Designing an antibody Fv against an anti-sigma F factor antagonist

The starting design was an antibody Fv that sat across a largely helical face of the anti-sigma F factor antagonist from Eubacteriales. All structures, and all judgments of whether a change raised, lowered or preserved binding, were computed rather than measured.

Target sequence: MKFELARSGNLLIVQVAGELDHHFADEIRMRIDAEIMKPPVRNILFDFNRLSFMDSSGIGMIMGRYKKIKALGGKAWIICNNPNATRILEMSGVFKFIEKCRDVHDAV

Starting design: VH: EVQLVQSGAEVKKPGSSVKVSCKASGYTDTDYWLHWVRQAPGQGLEWIGEIYPGSGVTNYNQKFKDRATLTVDKSTSTAYMELSSLRSEDTAVYYCAREPDTDEGEAPFDIWGQGTLVTVSS VL: DIQMTQSPSSVSASVGDRVTITCKASQGIFNYVAWYQQKPGKSPKLLIYAGNNLQSGVPSRFSDSGSGTDFTLTISSLQPEDFATYFCQQILLEHSTFGGGTKVEIK

In silico complex, binder last:
Amino acid sequence: MKFELARSGNLLIVQVAGELDHHFADEIRMRIDAEIMKPPVRNILFDFNRLSFMDSSGIGMIMGRYKKIKALGGKAWIICNNPNATRILEMSGVFKFIEKCRDVHDAV
Amino acid sequence: EVQLVQSGAEVKKPGSSVKVSCKASGYTDTDYWLHWVRQAPGQGLEWIGEIYPGSGVTNYNQKFKDRATLTVDKSTSTAYMELSSLRSEDTAVYYCAREPDTDEGEAPFDIWGQGTLVTVSS
Amino acid sequence: DIQMTQSPSSVSASVGDRVTITCKASQGIFNYVAWYQQKPGKSPKLLIYAGNNLQSGVPSRFSDSGSGTDFTLTISSLQPEDFATYFCQQILLEHSTFGGGTKVEIK
């Protein structure tokens, strides 16, 4: 699993490649939360185009960050253009709460 | 040590409104979601909505969106749930409950108020 | 919304019995379930959540198990103070949805 964080104004962009499981969920969670504590972050975008696998820890991590962003009055988005990542996220029900988008220009 | 203390029981007529208070004591932190849940006699628990006291951000169950209003007064550490256009089926015990800030998903509700009975009768 | 279906609606058991209460989710929720105890005239009390995370002060005779859609709360040796109604809750997605409850009666 590999991930990268980037900022665009008040938007935190989280790119994840490979498998997001319980081994890595704690590390990525800590890094995201550190960035959310820094103004002016209010919104989050997860880029899962290179995501190959995700378990319950990954889903929990996503939903927990959604709750933190919502508490700030912000929004969350998921970029998900590959079929495998789309299927995982659709089956979990995440898209009922987090908006799917095609690329970063659709967010905000 | 942390307690949620709710206002007393109310008897209301159909068509009126009720405003239930929920005061946090022994804890002044506003970094948690406060939920409102009701329980009709002999029935299960029904979620009404949530508010984040620190920011005032609210979310509502669609069923209650047009009738429920959640607010907070940070100076008194008191949250309010107002339900309008009351009907007999709104007779229930209304609870406030705390969802602590956690790292995964929705967290369970670890502290509950004692409940406020609202009776709607003609 | 994710529906949580509890069974049985009530159970009668003797002190010392092993009691199991089941909850079924309308879709997979992994192990994201919580269990509450509610005594008559009292508010619900959180017991356990997400695969044996026992709340402080809750006796070790309470345990939970299951993943996916089928979940079980177990009381290994029923005590007189365990007379109550028990609720499950899914804690994966908004909104907080609860099971219908299971009333445990002693005797």
């Amino acid at each position: 699993m590999k991930f990268e964080l980037a900022r665009s104004g008040n938007l935190l962009i989280v790119q994840v490649a490979g498998e997001l499981d319980h081994h890595f969920a704690d590390e990525i969670r800590m890094r995201i939360d550190a960035e959310i504590m820094k103004p002016p972050v209010r919104n989050i975008l997860f880029d899962f185009n290179r995501l190959s696998f995700m378990d319950s820890s990954g889903i929990g991590m996503i939903m927990g960050r959604y709750k933190k962003i919502k508490a700030l009055g912000g929004k969350a988005w998921i970029i998900c253009n590959n079929p495998n990542a789309t299927r995982i996220l659709e089956m979990s029900g995440v898209f009922k709460f987090i908006e799917k988008c095609r690329d970063v220009h659709d967010a905000v | 040590e942390v307690q949620l203390v709710q206002s007393g029981a109310e008897v209301k007529k159909p068509g009126s409104s009720v405003k239930v208070s929920c005061k946090a004591s022994g804890y002044t932190d506003t970094d948690y979601w406060l939920h409102w849940v009701r329980q009709a006699p002999g029935q299960g628990l029904e979620w009404i909505g949530e508010i984040y006291p620190g920011s005032g951000v609210t979310n509502y169950n669609q069923k209650f969106k047009d009738r429920a209003t959640l607010t907070v007064d940070k100076s008194t550490s008191t949250a309010y749930m107002e339900l309008s256009s009351l009907r007999s089926e709104d007779t229930a015990v209304y609870y406030c409950a705390r969802e602590p800030d956690t790292d995964e998903g929705e967290a369970p509700f670890d502290i509950w108020g004692q409940g406020t009975l609202v009776t709607v009768s003609s | 919304d994710i529906q949580m279906t509890q069974s049985p609606s009530s159970v009668s058991a003797s002190v010392g019995d092993r009691v199991t209460i089941t909850c079924k989710a309308s879709q997979g929720i992994f192990n994201y379930v919580a269990w509450y105890q509610q005594k008559p005239g009292k508010s619900p009390k959180l017991l356990i959540y997400a695969g044996n995370n026992l709340q402080s002060g809750v006796p070790s005779r309470f345990s939970d198990s299951g993943s996916g859609t089928d979940f079980t709360l177990t009381i290994s040796s029923l005590q007189p103070e365990d007379f109550a109604t028990y609720f499950c809750q899914q804690i994966l997605l908004e909104h907080s949805t609860f099971g219908g409850g299971t009333k445990v009666e002693i005797k």

Numbering runs sequentially along each chain, not by an antibody scheme. Binder residues carry the prefix VH or VL, and unprefixed residues belong to the target.

VH met a row of basic side chains with acids: VH E50 paired with K67 and K70, VH E99 with K67, VH D101 with K68, and VH E104 with R29. VH W33 lay against K67, K70 and A71. VL covered a more hydrophobic stretch that included I59, M63 and F97. Each new design was built on, and compared with, the best so far, called the incumbent.

The first design made the replacement VL E94→F in CDR-L3 and was predicted to underperform the incumbent by far. The glutamate had formed salt bridges with K67 and K70 while resting against K70 and F97. Phenylalanine removed the charge and added a bulky ring, but no reliable pose emerged to show which mattered.

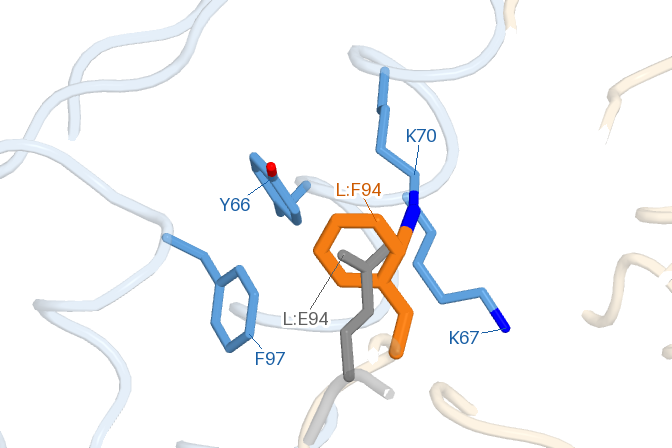
VL E94→F beside Y66, K67, K70 and F97, with the old side chain gray, the new one orange and target residues blue. Throughout, dashed lines are the polar contacts of just the one model drawn; the discussion ignores those that don't recur across predictions.

The computed effect of VH S55→D with VH V57→I, both in CDR-H2, was strongly detrimental. Serine had hydrogen-bonded to the backbone of A71, and valine had leaned on K70. Aspartate cannot donate a hydrogen bond as a hydroxyl does, and isoleucine needs more room. Either could have hurt, but the complex was too uncertain to tell.

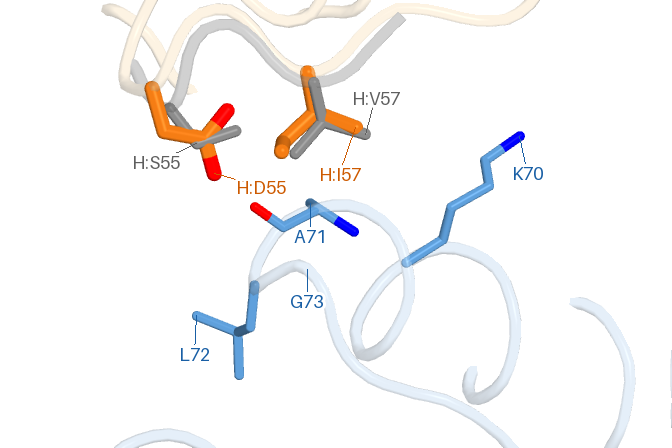
VH S55→D and VH V57→I near K70, A71, L72 and G73.

After VH W33→E, VH E50→Y and VH V57→A, modelled binding moved sharply downward. The three original side chains had surrounded K70, with the tryptophan and glutamate also engaging K67. The new design could not be placed with confidence. Giving up a broad ring, an established acid and a small hydrophobic contact together probably left these lysines poorly matched.

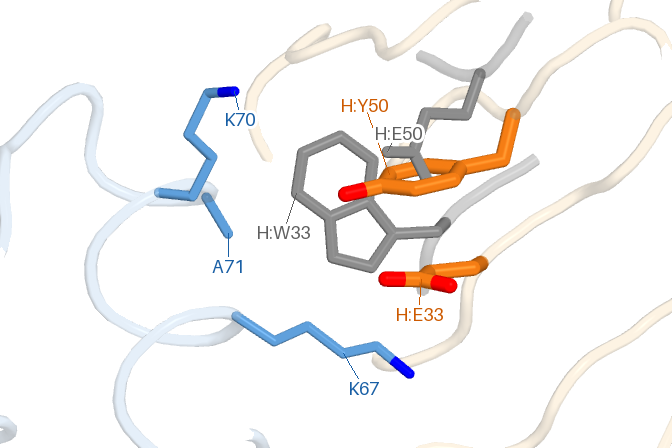
VH W33→E and VH E50→Y with K67, K70 and A71.

VH Y52→N with VL Y32→W left the predicted hold on the target looser. The VH tyrosine had covered A71, while the VL tyrosine had touched S56 and hydrogen-bonded to its backbone. One site lost a ring and the other gained a larger one, but without a dependable pose their effects could not be traced.

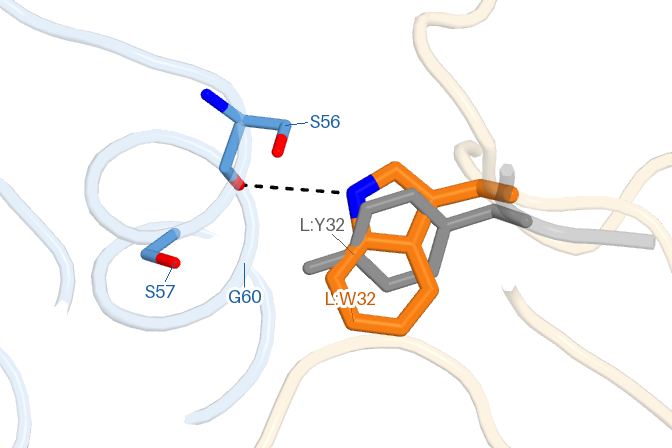
VL Y32→W with S56, S57 and G60.

VL E94→Y was expected to render the binder far less potent at binding, and again gave no trustworthy pose. Tyrosine's hydroxyl offered no rescue over phenylalanine. Both results suggested that an aromatic ring was a poor substitute for the acid beside K67 and K70.

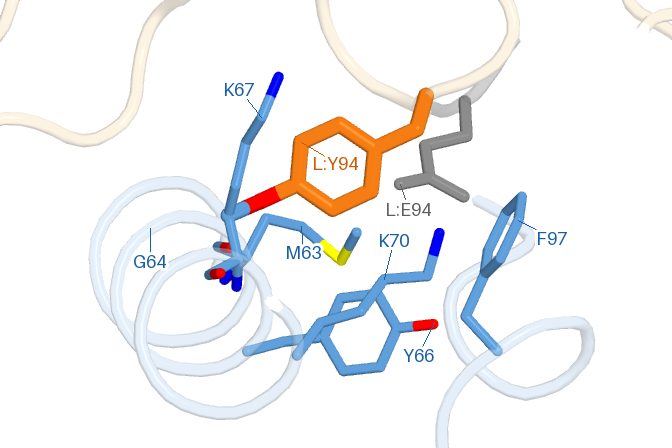
VL E94→Y among M63, Y66, K67, K70 and F97.

With VL L93→K in place, the binder was predicted to bind about as well as the incumbent, which stayed. Leucine had nestled against M63, G93 and F97, whereas lysine lay along K96. Meanwhile K67 exchanged its salt bridge to VL E94 for one to VH E106, and VL F30 traded S56 for S92. These adjustments may have offset the lost hydrophobic contact.

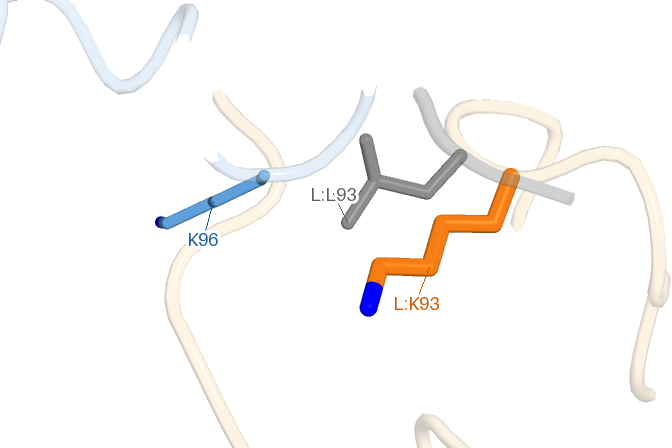
VL L93→K near K96, with the old binder laid onto the new pose.

VH S55→T with VL Y32→L performed like the incumbent in the model and was not kept. Threonine preserved the hydrogen bond to the A71 backbone and added packing there, as its extra methyl group allows. Leucine gave up the tyrosine's hold on S56 and found no lasting partner. Elsewhere VH D103 paired with K68, so gains and losses may have cancelled.

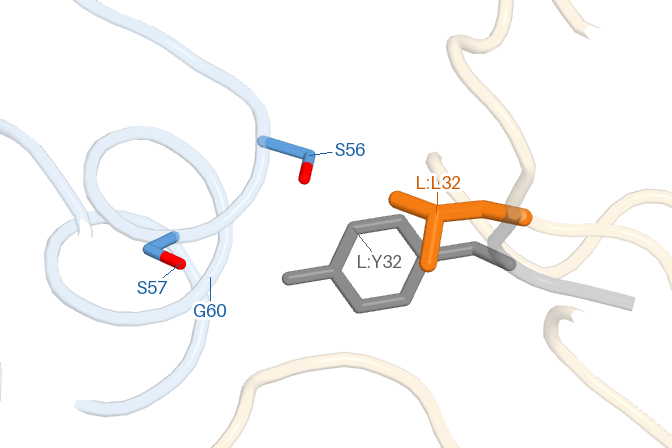
VL Y32→L with S56, S57 and G60.

The predicted effect of VH S55→T with VL E94→P was favorable, and this design became the incumbent. Threonine again held the A71 backbone. Proline surrendered the glutamate's salt bridges and settled against M63, Y66 and F97, while VH E106 took up K67. An acid was therefore dispensable at VL 94 in this setting, and a compact nonpolar ring plausibly fitted where large aromatics had not. Neither replacement was tested alone, so the gain belonged to the pair.

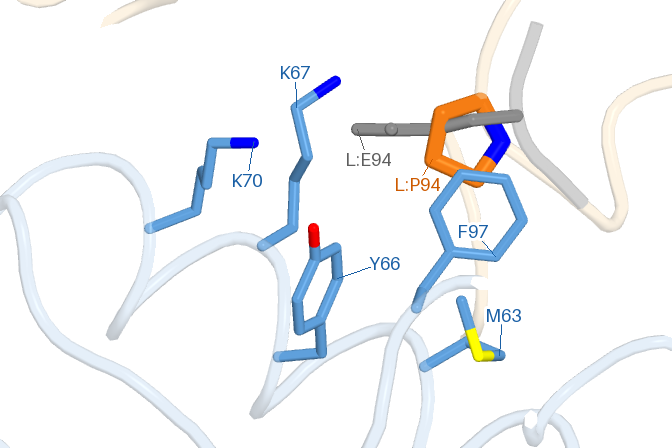
VL E94→P with M63, Y66, K67, K70 and F97.

After VH E104→D in CDR-H3, modelled binding moved upward, and the replacement was carried forward. In the incumbent, the glutamate had touched G60 but lay near the like charge of D26. The shorter aspartate kept the G60 contact and may have eased that repulsion. VL F30 also reached S92, although salt bridges to K67 and a backbone hydrogen bond to G60 were lost, so the contacts explained the gain only partly.

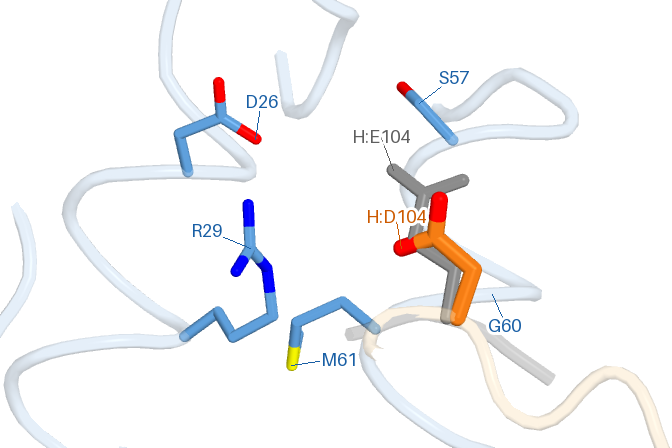
VH E104→D with D26, R29, S57, G60 and M61.

Together, VH A107→Q, VL Y32→F and VL H95→E left the predicted hold tighter, and all three entered the incumbent. Glutamine lay along K67, which alanine had only grazed. Phenylalanine rested on G60, where tyrosine had by then made only glancing contact. Histidine had lacked a steady partner, but glutamate formed a salt bridge with K96 and leaned on F97. Each replacement put an underused position to work, though their separate contributions remained unknown.

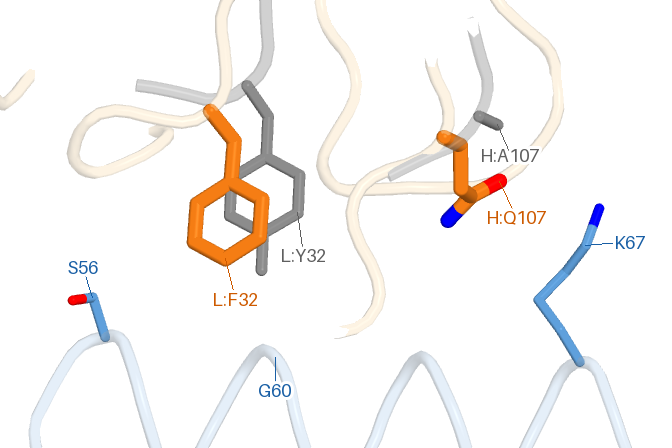
VL Y32→F and VH A107→Q with S56, G60 and K67.

VH W33→I, VH D103→Q and VL L93→I were expected to make the binder much less potent at binding. At VH 33, isoleucine still touched K67 but lost the backbone hydrogen bond and the tryptophan's reach over K70 and A71. Glutamine abandoned the aspartate's salt bridge with R29, making a backbone hydrogen bond to R65 instead. At VL 93, the change in branching lost M63. The interface thinned in several places, and no single loss could be blamed.

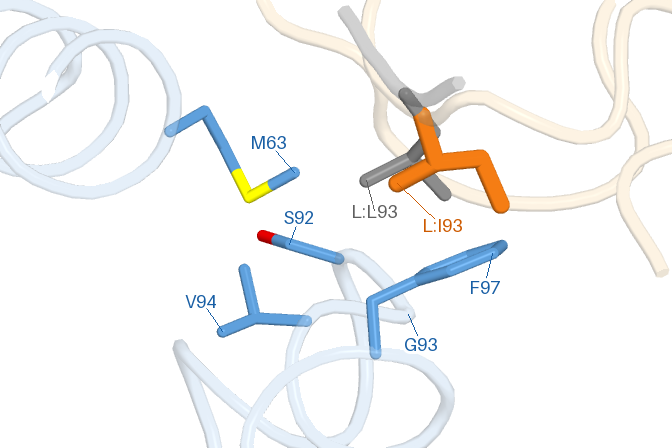
VL L93→I with M63, S92, G93, V94 and F97.

With VH G105→K and VL F30→N in place, the binder was predicted to bind far worse. Glycine had just brushed G60 and G64, whereas lysine reached out to pair with D26. Asparagine kept S56 and hydrogen-bonded to S57, but lost the phenylalanine's contact with I59. The whole pose shifted, and the new polar contacts apparently did not repay that disturbance.

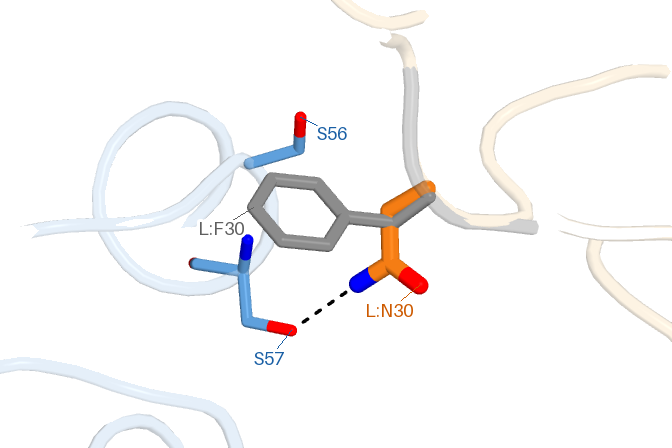
VL F30→N near S56 and S57, with the old binder laid onto the new pose.

VL F30→W, in CDR-L1, performed like the incumbent in the model and was set aside. Tryptophan retained S56 and I59, extended to D55 and I88, and hydrogen-bonded to S92. The site seemed to have room for a larger aromatic, yet the added contacts brought no clear predicted benefit.

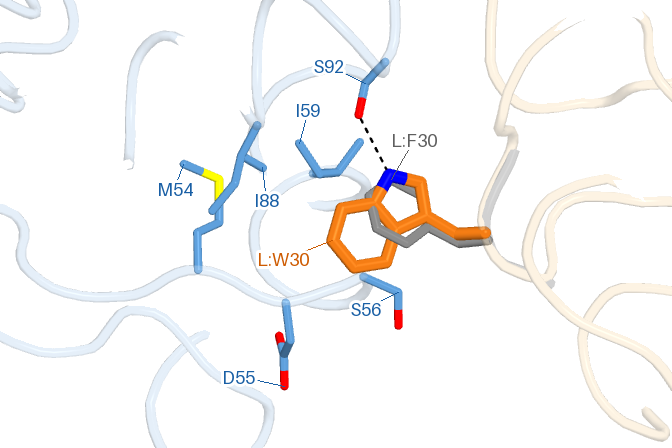
VL F30→W with D55, S56, I59, I88 and S92.

The computed effect of VH G105→R with VL L93→Y was severely detrimental. Arginine pressed against G60, while tyrosine kept M63 and F97 and exchanged G93 for a hydrogen bond to the S92 backbone. K67 lost its hydrogen bond from VH W33 and its contact with VH Q107. Both designs with a long basic residue at VH 105 had thus disturbed K67, hinting that glycine suited this close approach to the helix, though each carried a second replacement.

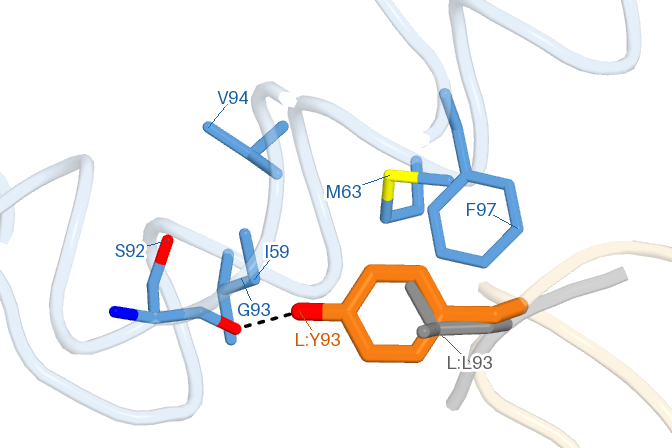
VL L93→Y with I59, M63, S92, G93 and F97.

After VH T102→A, modelled binding moved neither clearly up nor down, and the incumbent stood. Threonine had only skimmed R65, and alanine made no lasting contact. R29 switched its salt bridge from VH D103 to VH D104, suggesting that neighboring acids in this loop could cover for each other.

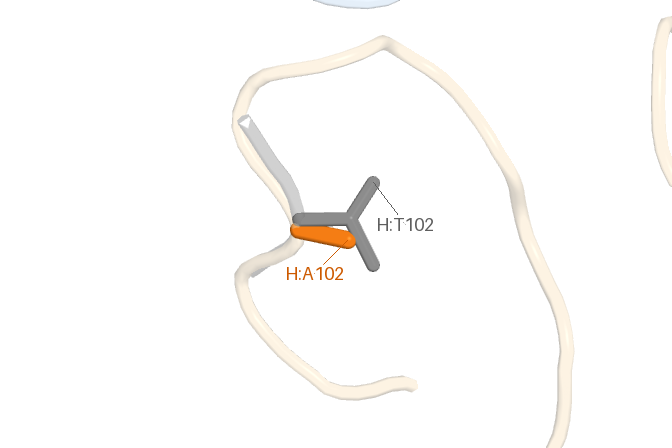
VH T102→A, with no target residue close enough to be drawn.

VH T55→S, VL L93→I and VL E95→Y left the predicted hold much looser. Serine kept the hydrogen bond to A71 but lost the packing. Isoleucine retained only F97 of the leucine's partners, and tyrosine touched F97 without replacing the salt bridge to K96. VL P94 also slipped off M63, so weaker contact across CDR-L3 was a plausible part of the decline.

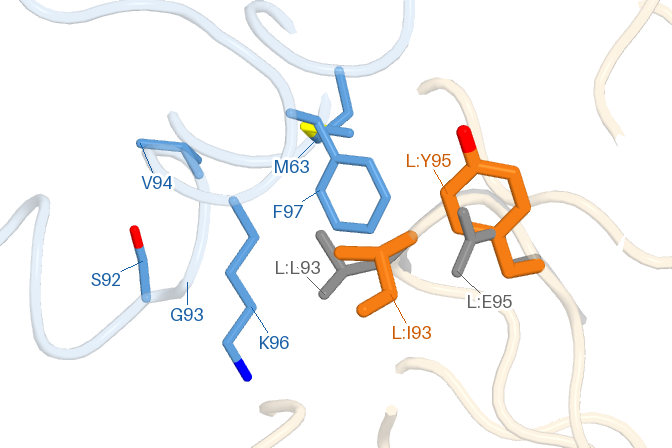
VL L93→I and VL E95→Y with M63, G93, K96 and F97.

With VH D104→N, VL E95→D and VL S96→A in place, predicted binding was about the same, and none was adopted. Asparagine removed a negative charge that again lay near D26 in the incumbent, but made only faint contacts. Aspartate preserved both the K96 salt bridge and the F97 contact, suggesting that charge mattered more than length at VL 95. Neither residue at VL 96 engaged the target steadily.

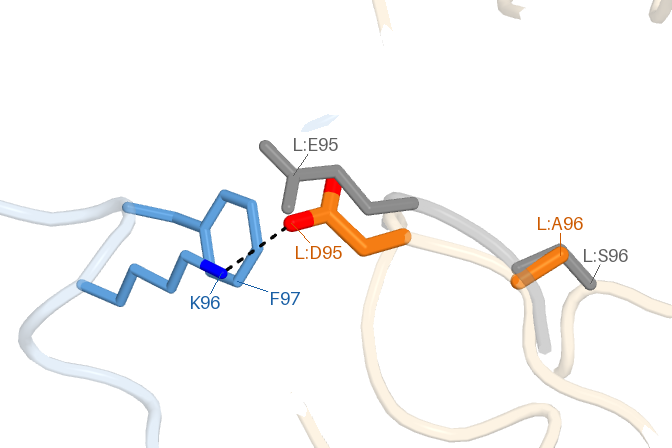
VL E95→D and VL S96→A with K96 and F97.

The best design overall carried VH S55→T, VH E104→D, VH A107→Q, VL Y32→F, VL E94→P and VL H95→E. It was predicted to bind far better than the start, with a confidently modelled interface.

Final design: VH: EVQLVQSGAEVKKPGSSVKVSCKASGYTDTDYWLHWVRQAPGQGLEWIGEIYPGTGVTNYNQKFKDRATLTVDKSTSTAYMELSSLRSEDTAVYYCAREPDTDDGEQPFDIWGQGTLVTVSS VL: DIQMTQSPSSVSASVGDRVTITCKASQGIFNFVAWYQQKPGKSPKLLIYAGNNLQSGVPSRFSDSGSGTDFTLTISSLQPEDFATYFCQQILLPESTFGGGTKVEIK

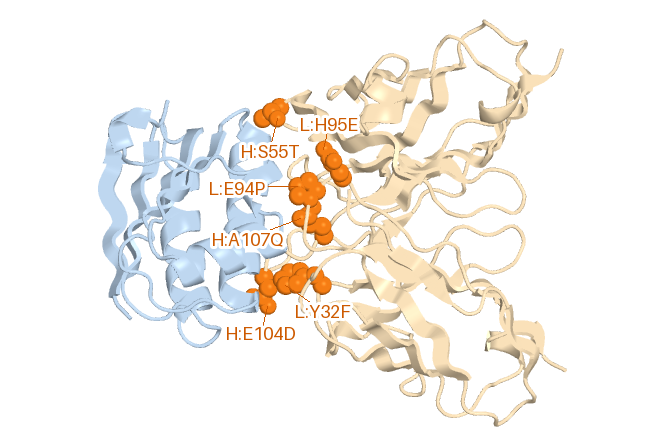
The whole final complex, with the target pale blue, the binder pale orange and side chains that differ from the start as orange spheres.

The predictions favored a binder that answered the target's basic residues with acids: VH E50 and VH E99 for K67, VH D101 for K68, VH D103 for R29, and either acid at VL 95 for K96. Around K67 and A71, they favored the broad ring of VH W33, supported by VH Y52, VH Q107 and a small hydroxyl-bearing residue at VH 55. The patch of M63, Y66 and F97 was best served by VL P94 beside VL L93, although lysine was tolerated at VL 93 in the starting design. Aromatics at VL 30 and VL 32 covered I59 and G60, and near D26 aspartate was preferred to glutamate at VH 104.

The clearest thing to avoid was an aromatic at VL 94. With less certainty, because the replacements came in groups, the predictions also argued against removing VH W33, putting long basic residues at VH 105, using isoleucine or tyrosine at VL 93, and giving up the acid at VL 95. They favored new contacts that left the existing fit around K67 and F97 intact.